# Fitting a helical minibinder to a NADAR family protein

An exposed tryptophan, a run of loop backbone and a helix crowded with charges pose an awkward chemical problem. A binder has to cover greasy surface while leaving nearby polar groups with partners or with water. This site, on a bacterial NADAR family protein, asked that of a 67-residue minibinder made of two helices joined by a loop.

Target sequence: MSIYNRAALLEAIENGEVFEYLLFYGHKASTDGSVTASCCSQWFPAPFKIDGVEYSTAEHFMMAAKARLFNDSEMLENILACQSPKEAKAFGRKVRNFEGDVWKNHCTQIVVAANHAKFSQNQAFTEWLVATAPKVLVEASLWDRIWGIGMAQSNPKALDPSQWKGENLLGFALMQVRDQLSKID

Starting binder: SIKAELSRQIRALERIVKDLKREYNRLKREAKKKFSREIDNMIYALEPIAQKVEKRIAALEKERAAQ

A model of the two together, with the target as the first chain:
């Protein structure tokens, strides 16, 4: 039941478990206000608060946490002040004293924390996310091999985790949040 | 033949996706050197375009398989 990485998923499949998959890509909100899989995107406009600070998107929080982790107060101020996730990511790219191994050890926790706040602070998003169980959530980013699978939504191999070209860390982080939110009775 | 023509179209589109990825990687390297709204716009426009091309490839592959 705790399938939160690709290795655990592959092991479960090897043991005979069968899964359904929900592929998502893109951050565009629906025009009629309905909740779609786009709410899973780190760039989806979904304000939330953590420790009294408001973030417009999960990307803003992720980049702010990156700046905090490496003690870059200048980039933190820029990230907190900017309007778009594109700008936040651009400032995050400039975070000084970045160390990839340190970031790798913290980034999943940061993304889980961001999305827990994002979803728990909006009932419609919580309901949508919980309703996706027990599907495996898959970010079909063609070129992101860390957070996504490195494959487009249209690729039939995206439904076979042994063929993925990426780790799908965002998909698994969202599944962890989904499970946490489902335990809140 | 129809199958051969579809194969030529698929290969051409696949080359386009490779070229888009190469440009994406080049722009990412440039973005590390300087902040530029124009470069950032180009970086984040390329993957959606590539996704549309991949969708077209998948449609052509399905059509070719039906021949």

The structures and binding changes described here were all computed, and none was observed in an experiment.

In the starting model, the binder's Leu20, Lys21 and Tyr24 (first helix) and Leu46, Glu47 and Ala50 (second helix) surrounded the target's Trp143. Binder residues 35 to 44 faced the target helix running from Lys86 to Lys94. A script edited the binder, and each candidate was compared with the baseline, the best design up to that point.

## Tyrosine 24 to lysine, alanine 50 to glutamate, glutamate 54 to glutamine

The predicted affinity conferred by Lys24, Glu50 and Gln54 trailed the baseline's by a wide margin. No reliable bound structure emerged. Tyr24 and Ala50 had both rested against the target's Trp143, so charges there may have spoiled its greasy surroundings. Glu54, on the second helix, had touched target Leu142 and Ala152.

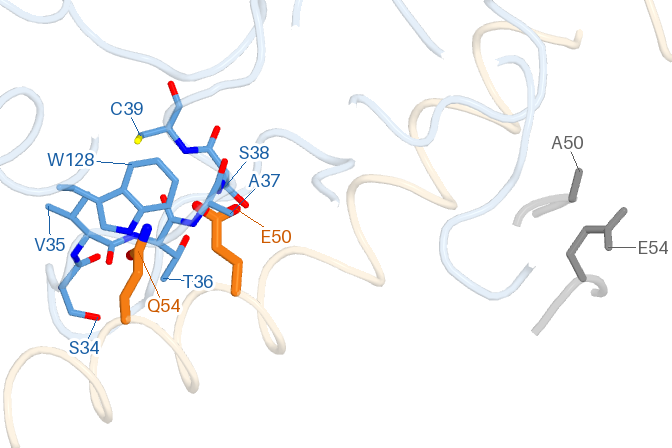
Glutamate 54 to glutamine and alanine 50 to glutamate, overlaid on the baseline pose near target Ser34 to Cys39 and Trp128, with old side chains gray, new ones orange and target residues blue. Throughout, dashed lines are the polar contacts of just the one model drawn; the text follows the consensus of the predictions, so the two can differ.

## Valine 17 to phenylalanine, leucine 20 to phenylalanine, arginine 37 to methionine

The short version for Phe17, Phe20 and Met37: likely much worse binding. The model could not place this binder with confidence. Two rigid first-helix rings may have crowded the target's Trp143, and methionine could not replace Arg37's salt bridge to target Glu87.

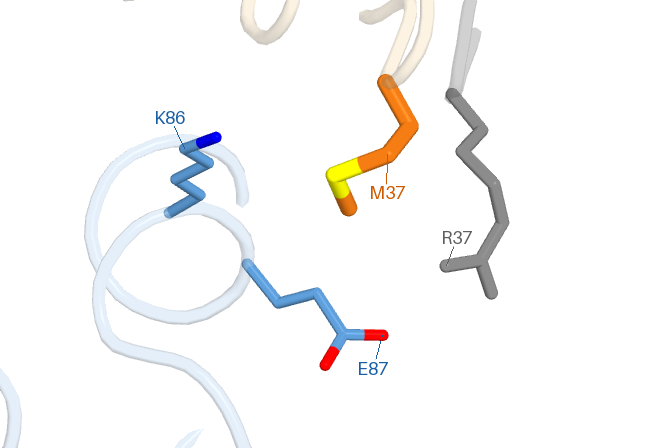
Arginine 37 to methionine, with target Lys86 and Glu87.

## Lysine 34 to proline, phenylalanine 35 to leucine, glutamate 47 to aspartate

Pro34, Leu35 and Asp47 rendered the binder less potent in the prediction. Its placement became uncertain. Glu47 had hydrogen-bonded to the target's Ser141 and the backbone of Leu142 and Trp143, perhaps beyond aspartate's shorter reach. The other edits altered the binder's loop, where Phe35 had covered target Ala90 and Lys94.

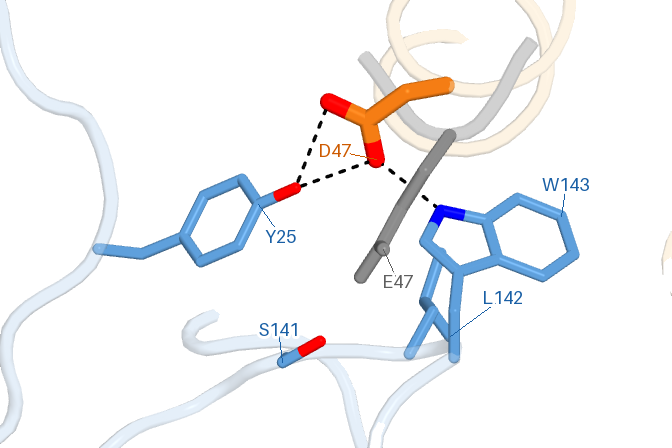
Glutamate 47 to aspartate, with target Tyr25, Ser141, Leu142 and Trp143.

## Leucine 20 to phenylalanine, tyrosine 44 to arginine, leucine 46 to arginine

With Phe20, Arg44 and Arg46 installed, the binder was predicted to be far inferior. It found no convincing fit. Tyr44 had lain against the target's Trp43, Lys86 and Lys89 and hydrogen-bonded to Arg93, an unwelcoming neighborhood for another positive charge. Both leucines had flanked target Trp143.

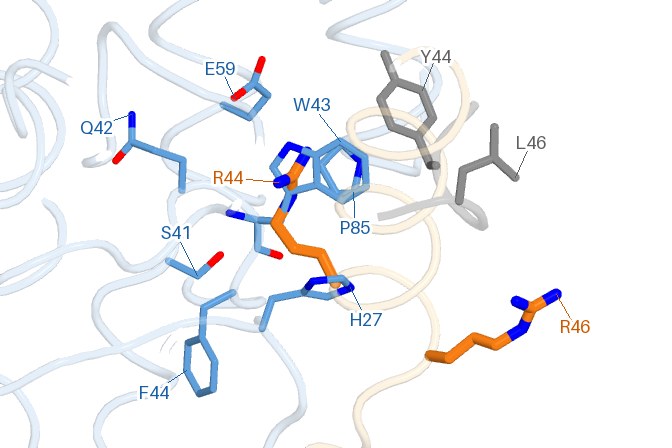
Tyrosine 44 and leucine 46 to arginine, overlaid on the baseline pose near target His27, Trp43 and Pro85.

## Asparagine 25 to aspartate, glutamate 54 to methionine

With Asp25 and Met54, binding was expected to increase over the baseline. Position 25, on the first helix, had no lasting target contact either way. Met54 lost touch with the target's Leu142 but kept Ala152 and a backbone hydrogen bond to Ser154. Nearby, the binder's Gln51 gained a hydrogen bond to the backbone of target Gln153, which may have helped. Both edits were carried forward.

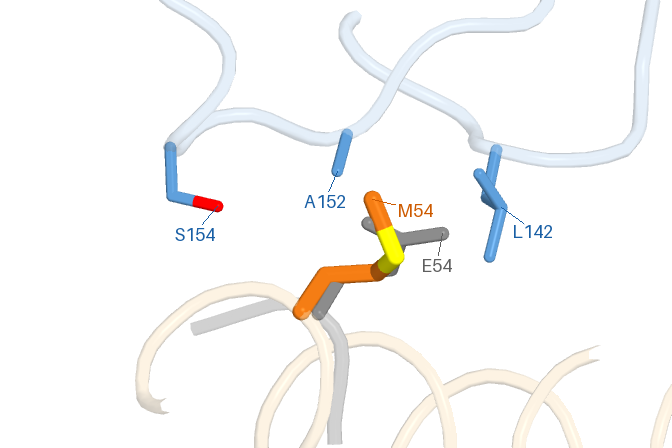
Glutamate 54 to methionine, with target Leu142, Ala152 and Ser154.

## Arginine 15 to isoleucine, alanine 31 to phenylalanine, asparagine 41 to aspartate

For Ile15, Phe31 and Asp41, the model expected binding to fall sharply. The complex was too uncertain to read. Arg15 had made no consistent target contact, while Ala31, late in the first helix, had grazed the target's Arg93 and may have lacked room for a ring. Asn41 had hydrogen-bonded to target Lys86, which aspartate should also suit.

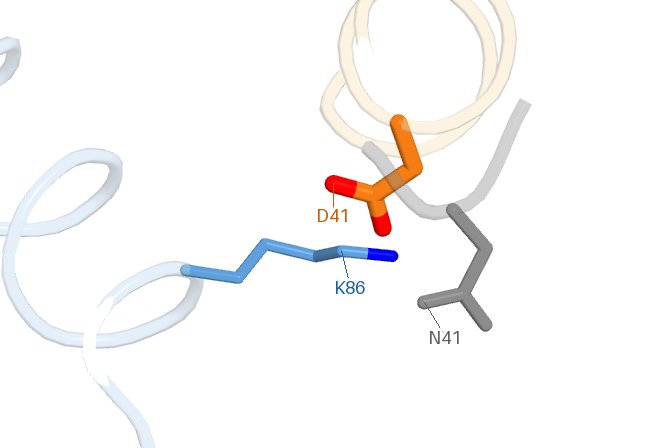
Asparagine 41 to aspartate, with target Lys86.

## Leucine 20 to alanine, lysine 55 to alanine, alanine 58 to lysine

Ala20, Ala55 and Lys58 conferred a predicted affinity far below the baseline's. No dependable binding mode appeared. Alanine probably offered the target's Trp143 too little cover, while the second-helix edits changed the residues lying against or just brushing target Ser154.

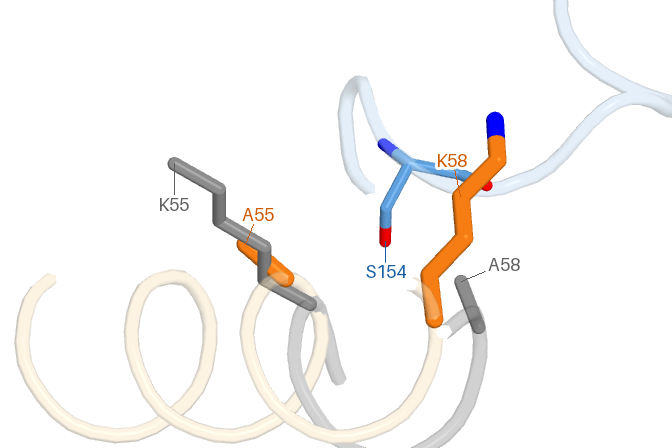
Alanine 58 to lysine and lysine 55 to alanine, with target Ser154.

## Leucine 20 to valine, lysine 21 to leucine, tyrosine 44 to alanine

The verdict on Val20, Leu21 and Ala44: likely much weaker binding. The model settled on no clear arrangement. Two first-helix side chains against the target's Trp143 became shorter, and alanine removed the ring that had spanned target Trp43, Lys86 and Lys89. Lost surface at either patch could have been responsible.

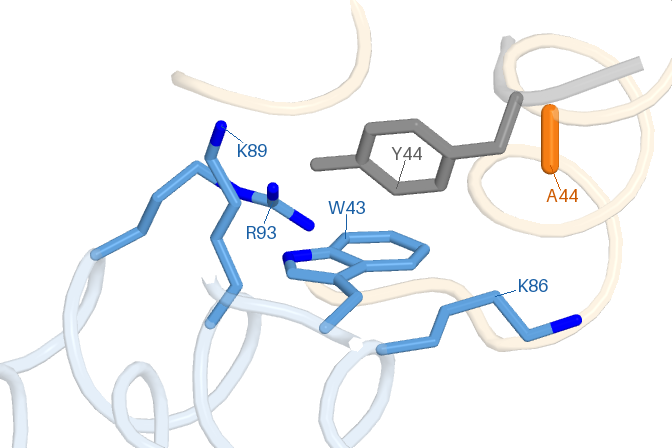
Tyrosine 44 to alanine, overlaid on the baseline pose with target Trp43, Lys86, Lys89 and Arg93.

## Phenylalanine 35 to histidine, aspartate 40 to leucine, asparagine 41 to histidine

His35, Leu40 and His41 made the binder less potent, by the model's estimate. It docked differently, with none of these residues holding onto the target. Gone were Phe35's contacts with the target's Ala90 and Lys94, Asp40's salt bridge to Arg93 and Asn41's hydrogen bond to Lys86. Changing so many grips on one helix may have released it.

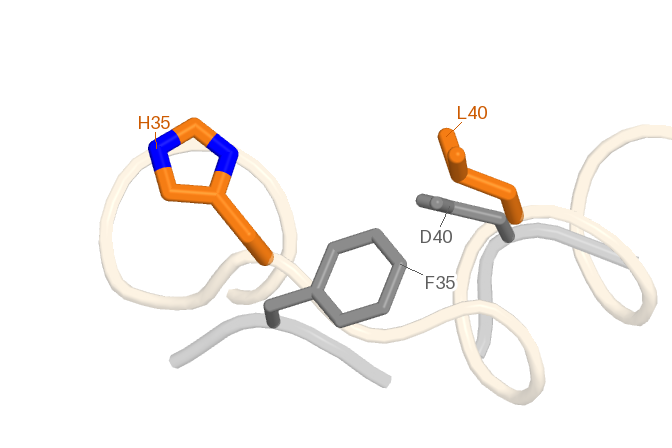
Aspartate 40 to leucine and phenylalanine 35 to histidine, with the old binder overlaid on the new pose and no target residue close enough to draw.

## Leucine 20 to arginine, aspartate 40 to leucine, isoleucine 49 to lysine

Carrying Arg20, Leu40 and Lys49, the binder was predicted to be superior. Arg20 still lay against the target's Trp143, and arginine's long stem and flat cationic tip can suit an aromatic ring. Leu40 gave up the salt bridge to target Arg93 but nestled against Lys86, Glu87 and Ala90. Position 49, on the second helix, stayed out of regular contact.

The binder's Phe35 and Arg37 also settled against target Glu87, and Met54 reached Leu142, although Tyr44 lost Lys89. Broader packing plausibly outweighed the losses, but no single edit could be credited. All three joined the baseline.

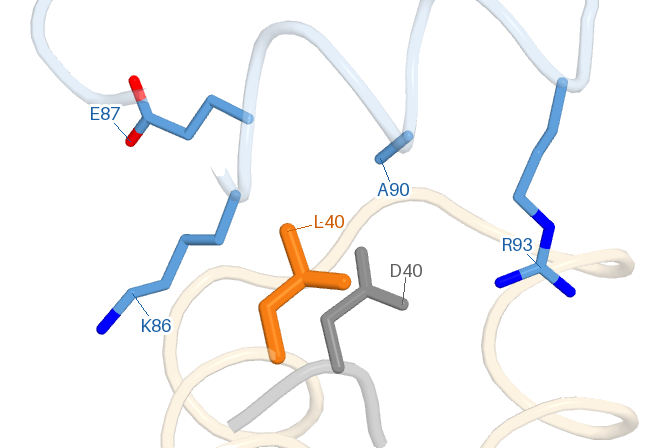
Aspartate 40 to leucine, with target Lys86, Glu87, Ala90 and Arg93.

## Leucine 40 to aspartate, tyrosine 44 to aspartate, lysine 49 to isoleucine

Once Asp40, Asp44 and Ile49 were in, binding was expected to drop far below the baseline. The docking became unreliable. Two edits restored starting residues, while Asp44 removed the ring against the target's Trp43 and Lys86. Negative charge near lysines was apparently no substitute for packing.

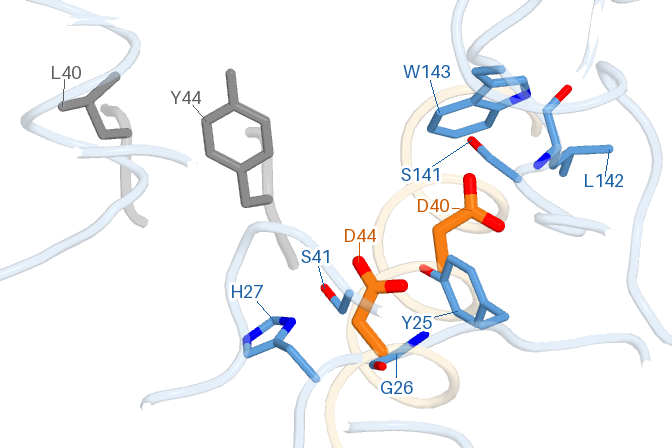
Tyrosine 44 and leucine 40 to aspartate, overlaid on the baseline pose near target Tyr25, His27 and Trp143.

## Leucine 40 to aspartate, methionine 54 to alanine

For Asp40 and Ala54, the model expected a steep fall in binding. It produced no trustworthy complex. Leu40 had covered the target's Lys86, Glu87 and Ala90, and Met54 its Leu142 and Ala152, so the second helix probably lost nonpolar surface at both ends of the site.

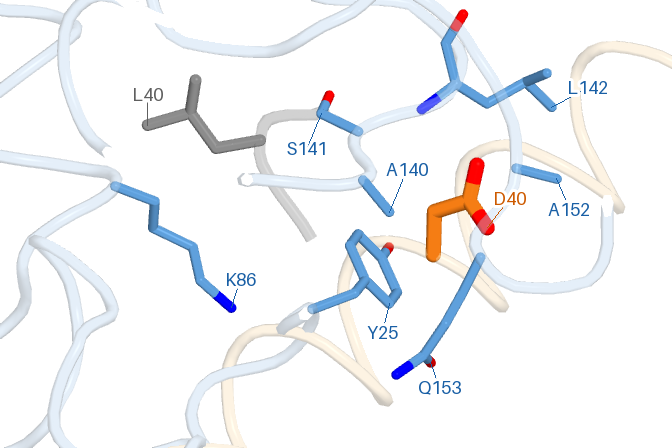
Leucine 40 to aspartate, overlaid on the baseline pose, with target residues including Tyr25, Lys86 and Leu142.

## Asparagine 41 to aspartate, tyrosine 44 to tryptophan, methionine 54 to glutamate

The predicted affinity conferred by Asp41, Trp44 and Glu54 exceeded the baseline's. Asp41 turned a hydrogen bond with the target's Lys86 into a salt bridge. The larger ring of Trp44 kept target Trp43 and Lys86 and regained Lys89. Glu54, the starting residue, made the same contacts as methionine, so the gain plausibly arose around Lys86. All three edits were kept.

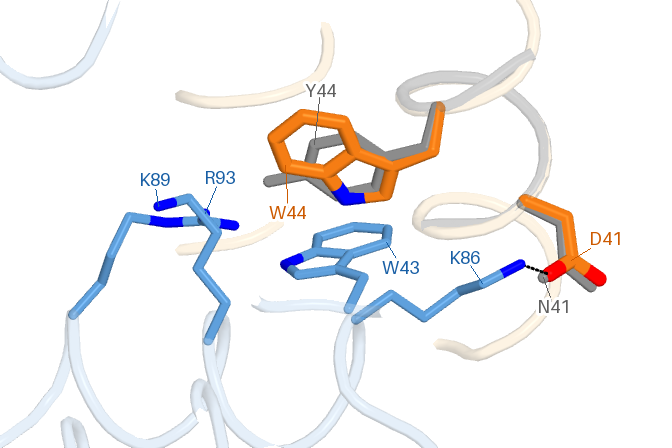
Tyrosine 44 to tryptophan and asparagine 41 to aspartate, with target Trp43, Lys86, Lys89 and Arg93.

## Arginine 37 to asparagine, tryptophan 44 to alanine, glutamine 51 to tyrosine

In short, for Asn37, Ala44 and Tyr51: likely far worse binding. Asn37 lost the salt bridge to the target's Glu87, and Ala44 touched only its Trp43. Tyr51 preserved glutamine's contacts, including hydrogen bonds to the backbone of target Ala140 and Gln153. Further along, however, the binder's Glu54 and Lys55 lost their backbone bonds to target Ser154, suggesting the second helix had loosened at both ends.

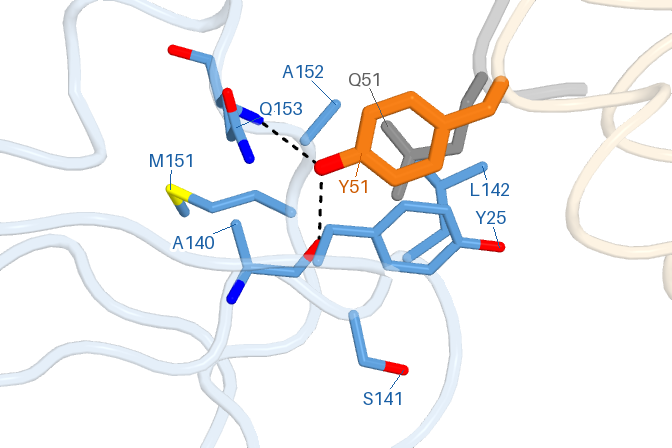
Glutamine 51 to tyrosine, with target Tyr25, Ala140, Ala152 and Gln153.

## Lysine 21 to methionine, alanine 31 to glutamate, aspartate 41 to tyrosine

Met21, Glu31 and Tyr41 left the binder much less potent in the model. Its position on the target was unresolved. Tyrosine could not keep Asp41's salt bridge to the target's Lys86, one plausible cause. Lys21 had lain along target Trp143, and Ala31 had skimmed Lys94.

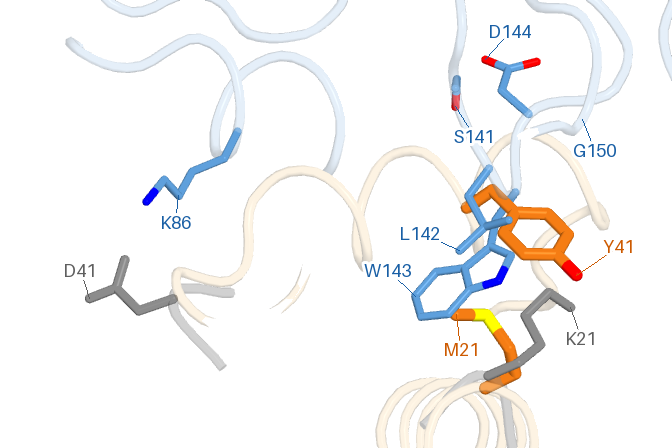
Aspartate 41 to tyrosine and lysine 21 to methionine, overlaid on the baseline pose with target Lys86, Leu142 and Trp143.

## Tyrosine 24 to asparagine, arginine 37 to methionine, alanine 50 to phenylalanine

With Asn24, Met37 and Phe50 installed, the model anticipated a far inferior binder. No firm placement resulted. Around the target's Trp143, one ring was removed and another put where alanine had sufficed, possibly creating both a gap and a clash. Met37 again lacked the charge to pair with target Glu87.

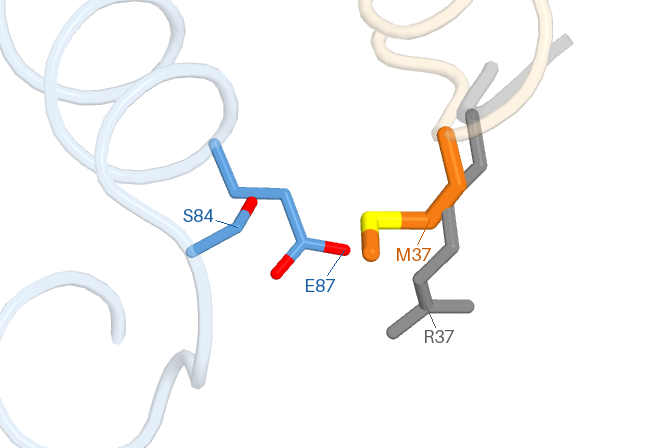
Arginine 37 to methionine, overlaid on the baseline pose with target Ser84 and Glu87.

## Alanine 31 to asparagine, lysine 32 to asparagine

With Asn31 and Asn32, binding was expected to decrease greatly from the baseline. The old residues had only brushed the target's Arg93 and Lys94, and neither asparagine kept that up. The binder's Lys28 left target Arg93, and its distant backbone bonds to Ser154 vanished. The local contacts did not explain so large a loss, though asparagine, a poor helix former, may have unsettled the first helix.

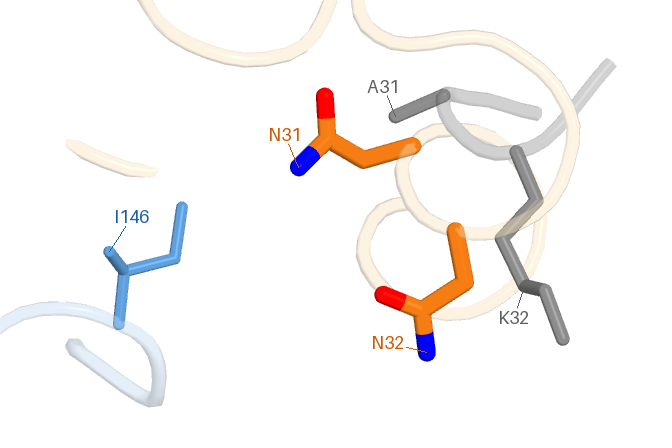
Lysine 32 and alanine 31 to asparagine, with the old binder overlaid on the new pose near target Ile146.

## Phenylalanine 35 to methionine, glutamate 47 to lysine, glutamine 51 to phenylalanine

For Met35, Lys47 and Phe51, the model expected binding to fall a long way. It offered no credible bound structure. Lysine cannot accept hydrogen bonds as Glu47 could at the target's Ser141 and Leu142, and phenylalanine's side chain cannot make Gln51's bonds to target Ala140 and Gln153. The binder's loop also lost the ring that had met target Glu87 and Phe91.

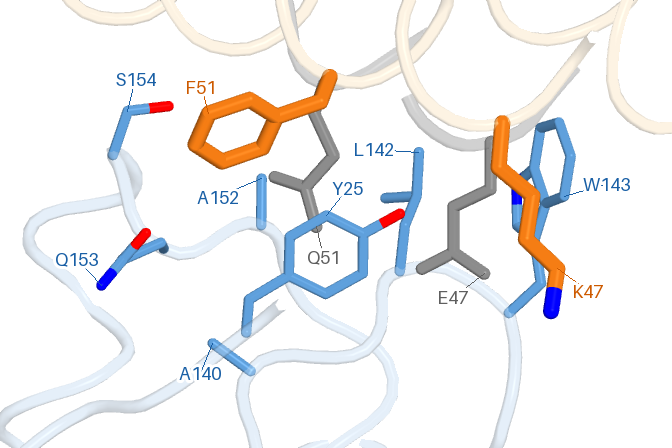
Glutamine 51 to phenylalanine and glutamate 47 to lysine, overlaid on the baseline pose with target Tyr25, Ala140, Leu142 and Gln153.

## What this target wants from a binder

The best design was the candidate that introduced Trp44. It differed from the start by Arg20, Asp25, Leu40, Asp41, Trp44 and Lys49, and was predicted to bind far better, with a confidently modelled interface.

Final binder: SIKAELSRQIRALERIVKDRKREYDRLKREAKKKFSREILDMIWALEPKAQKVEKRIAALEKERAAQ

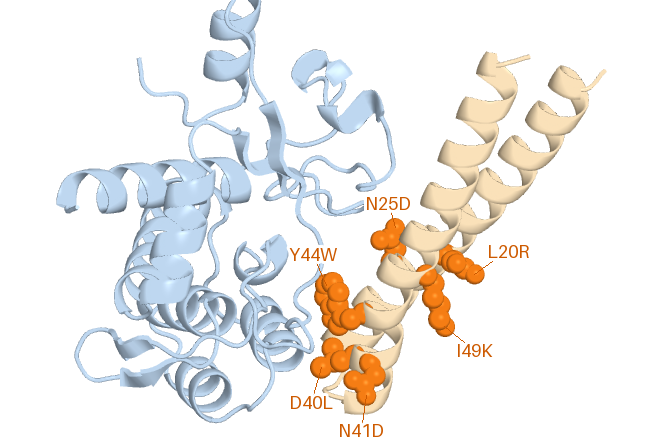
The final complex, with the target pale blue, the binder pale orange and side chains that differ from the start as orange spheres.

Edits always came in groups, so preferences at single positions remained inferences. Around the target's Trp143, the predictions favored long side chains at binder positions 20 and 21, an aromatic at 24, leucine at 46 and a small residue at 50. Along the target's neighboring loops, they favored Glu47 and Gln51 for hydrogen bonding, and a long side chain at 54, either glutamate or methionine.

Against the target's charged helix, they favored Phe35 and Leu40 for packing, Arg37 and Asp41 to pair with target Glu87 and Lys86, and a large aromatic at 44. Context mattered, since Leu40 and Asp41 each also appeared in candidates predicted to bind worse.

The changes to avoid, on these predictions, were shrinking positions 20 or 44, putting phenylalanine at 20, enlarging Ala31 or Ala50, shortening Glu47 or reversing its charge, and removing the charge at 37.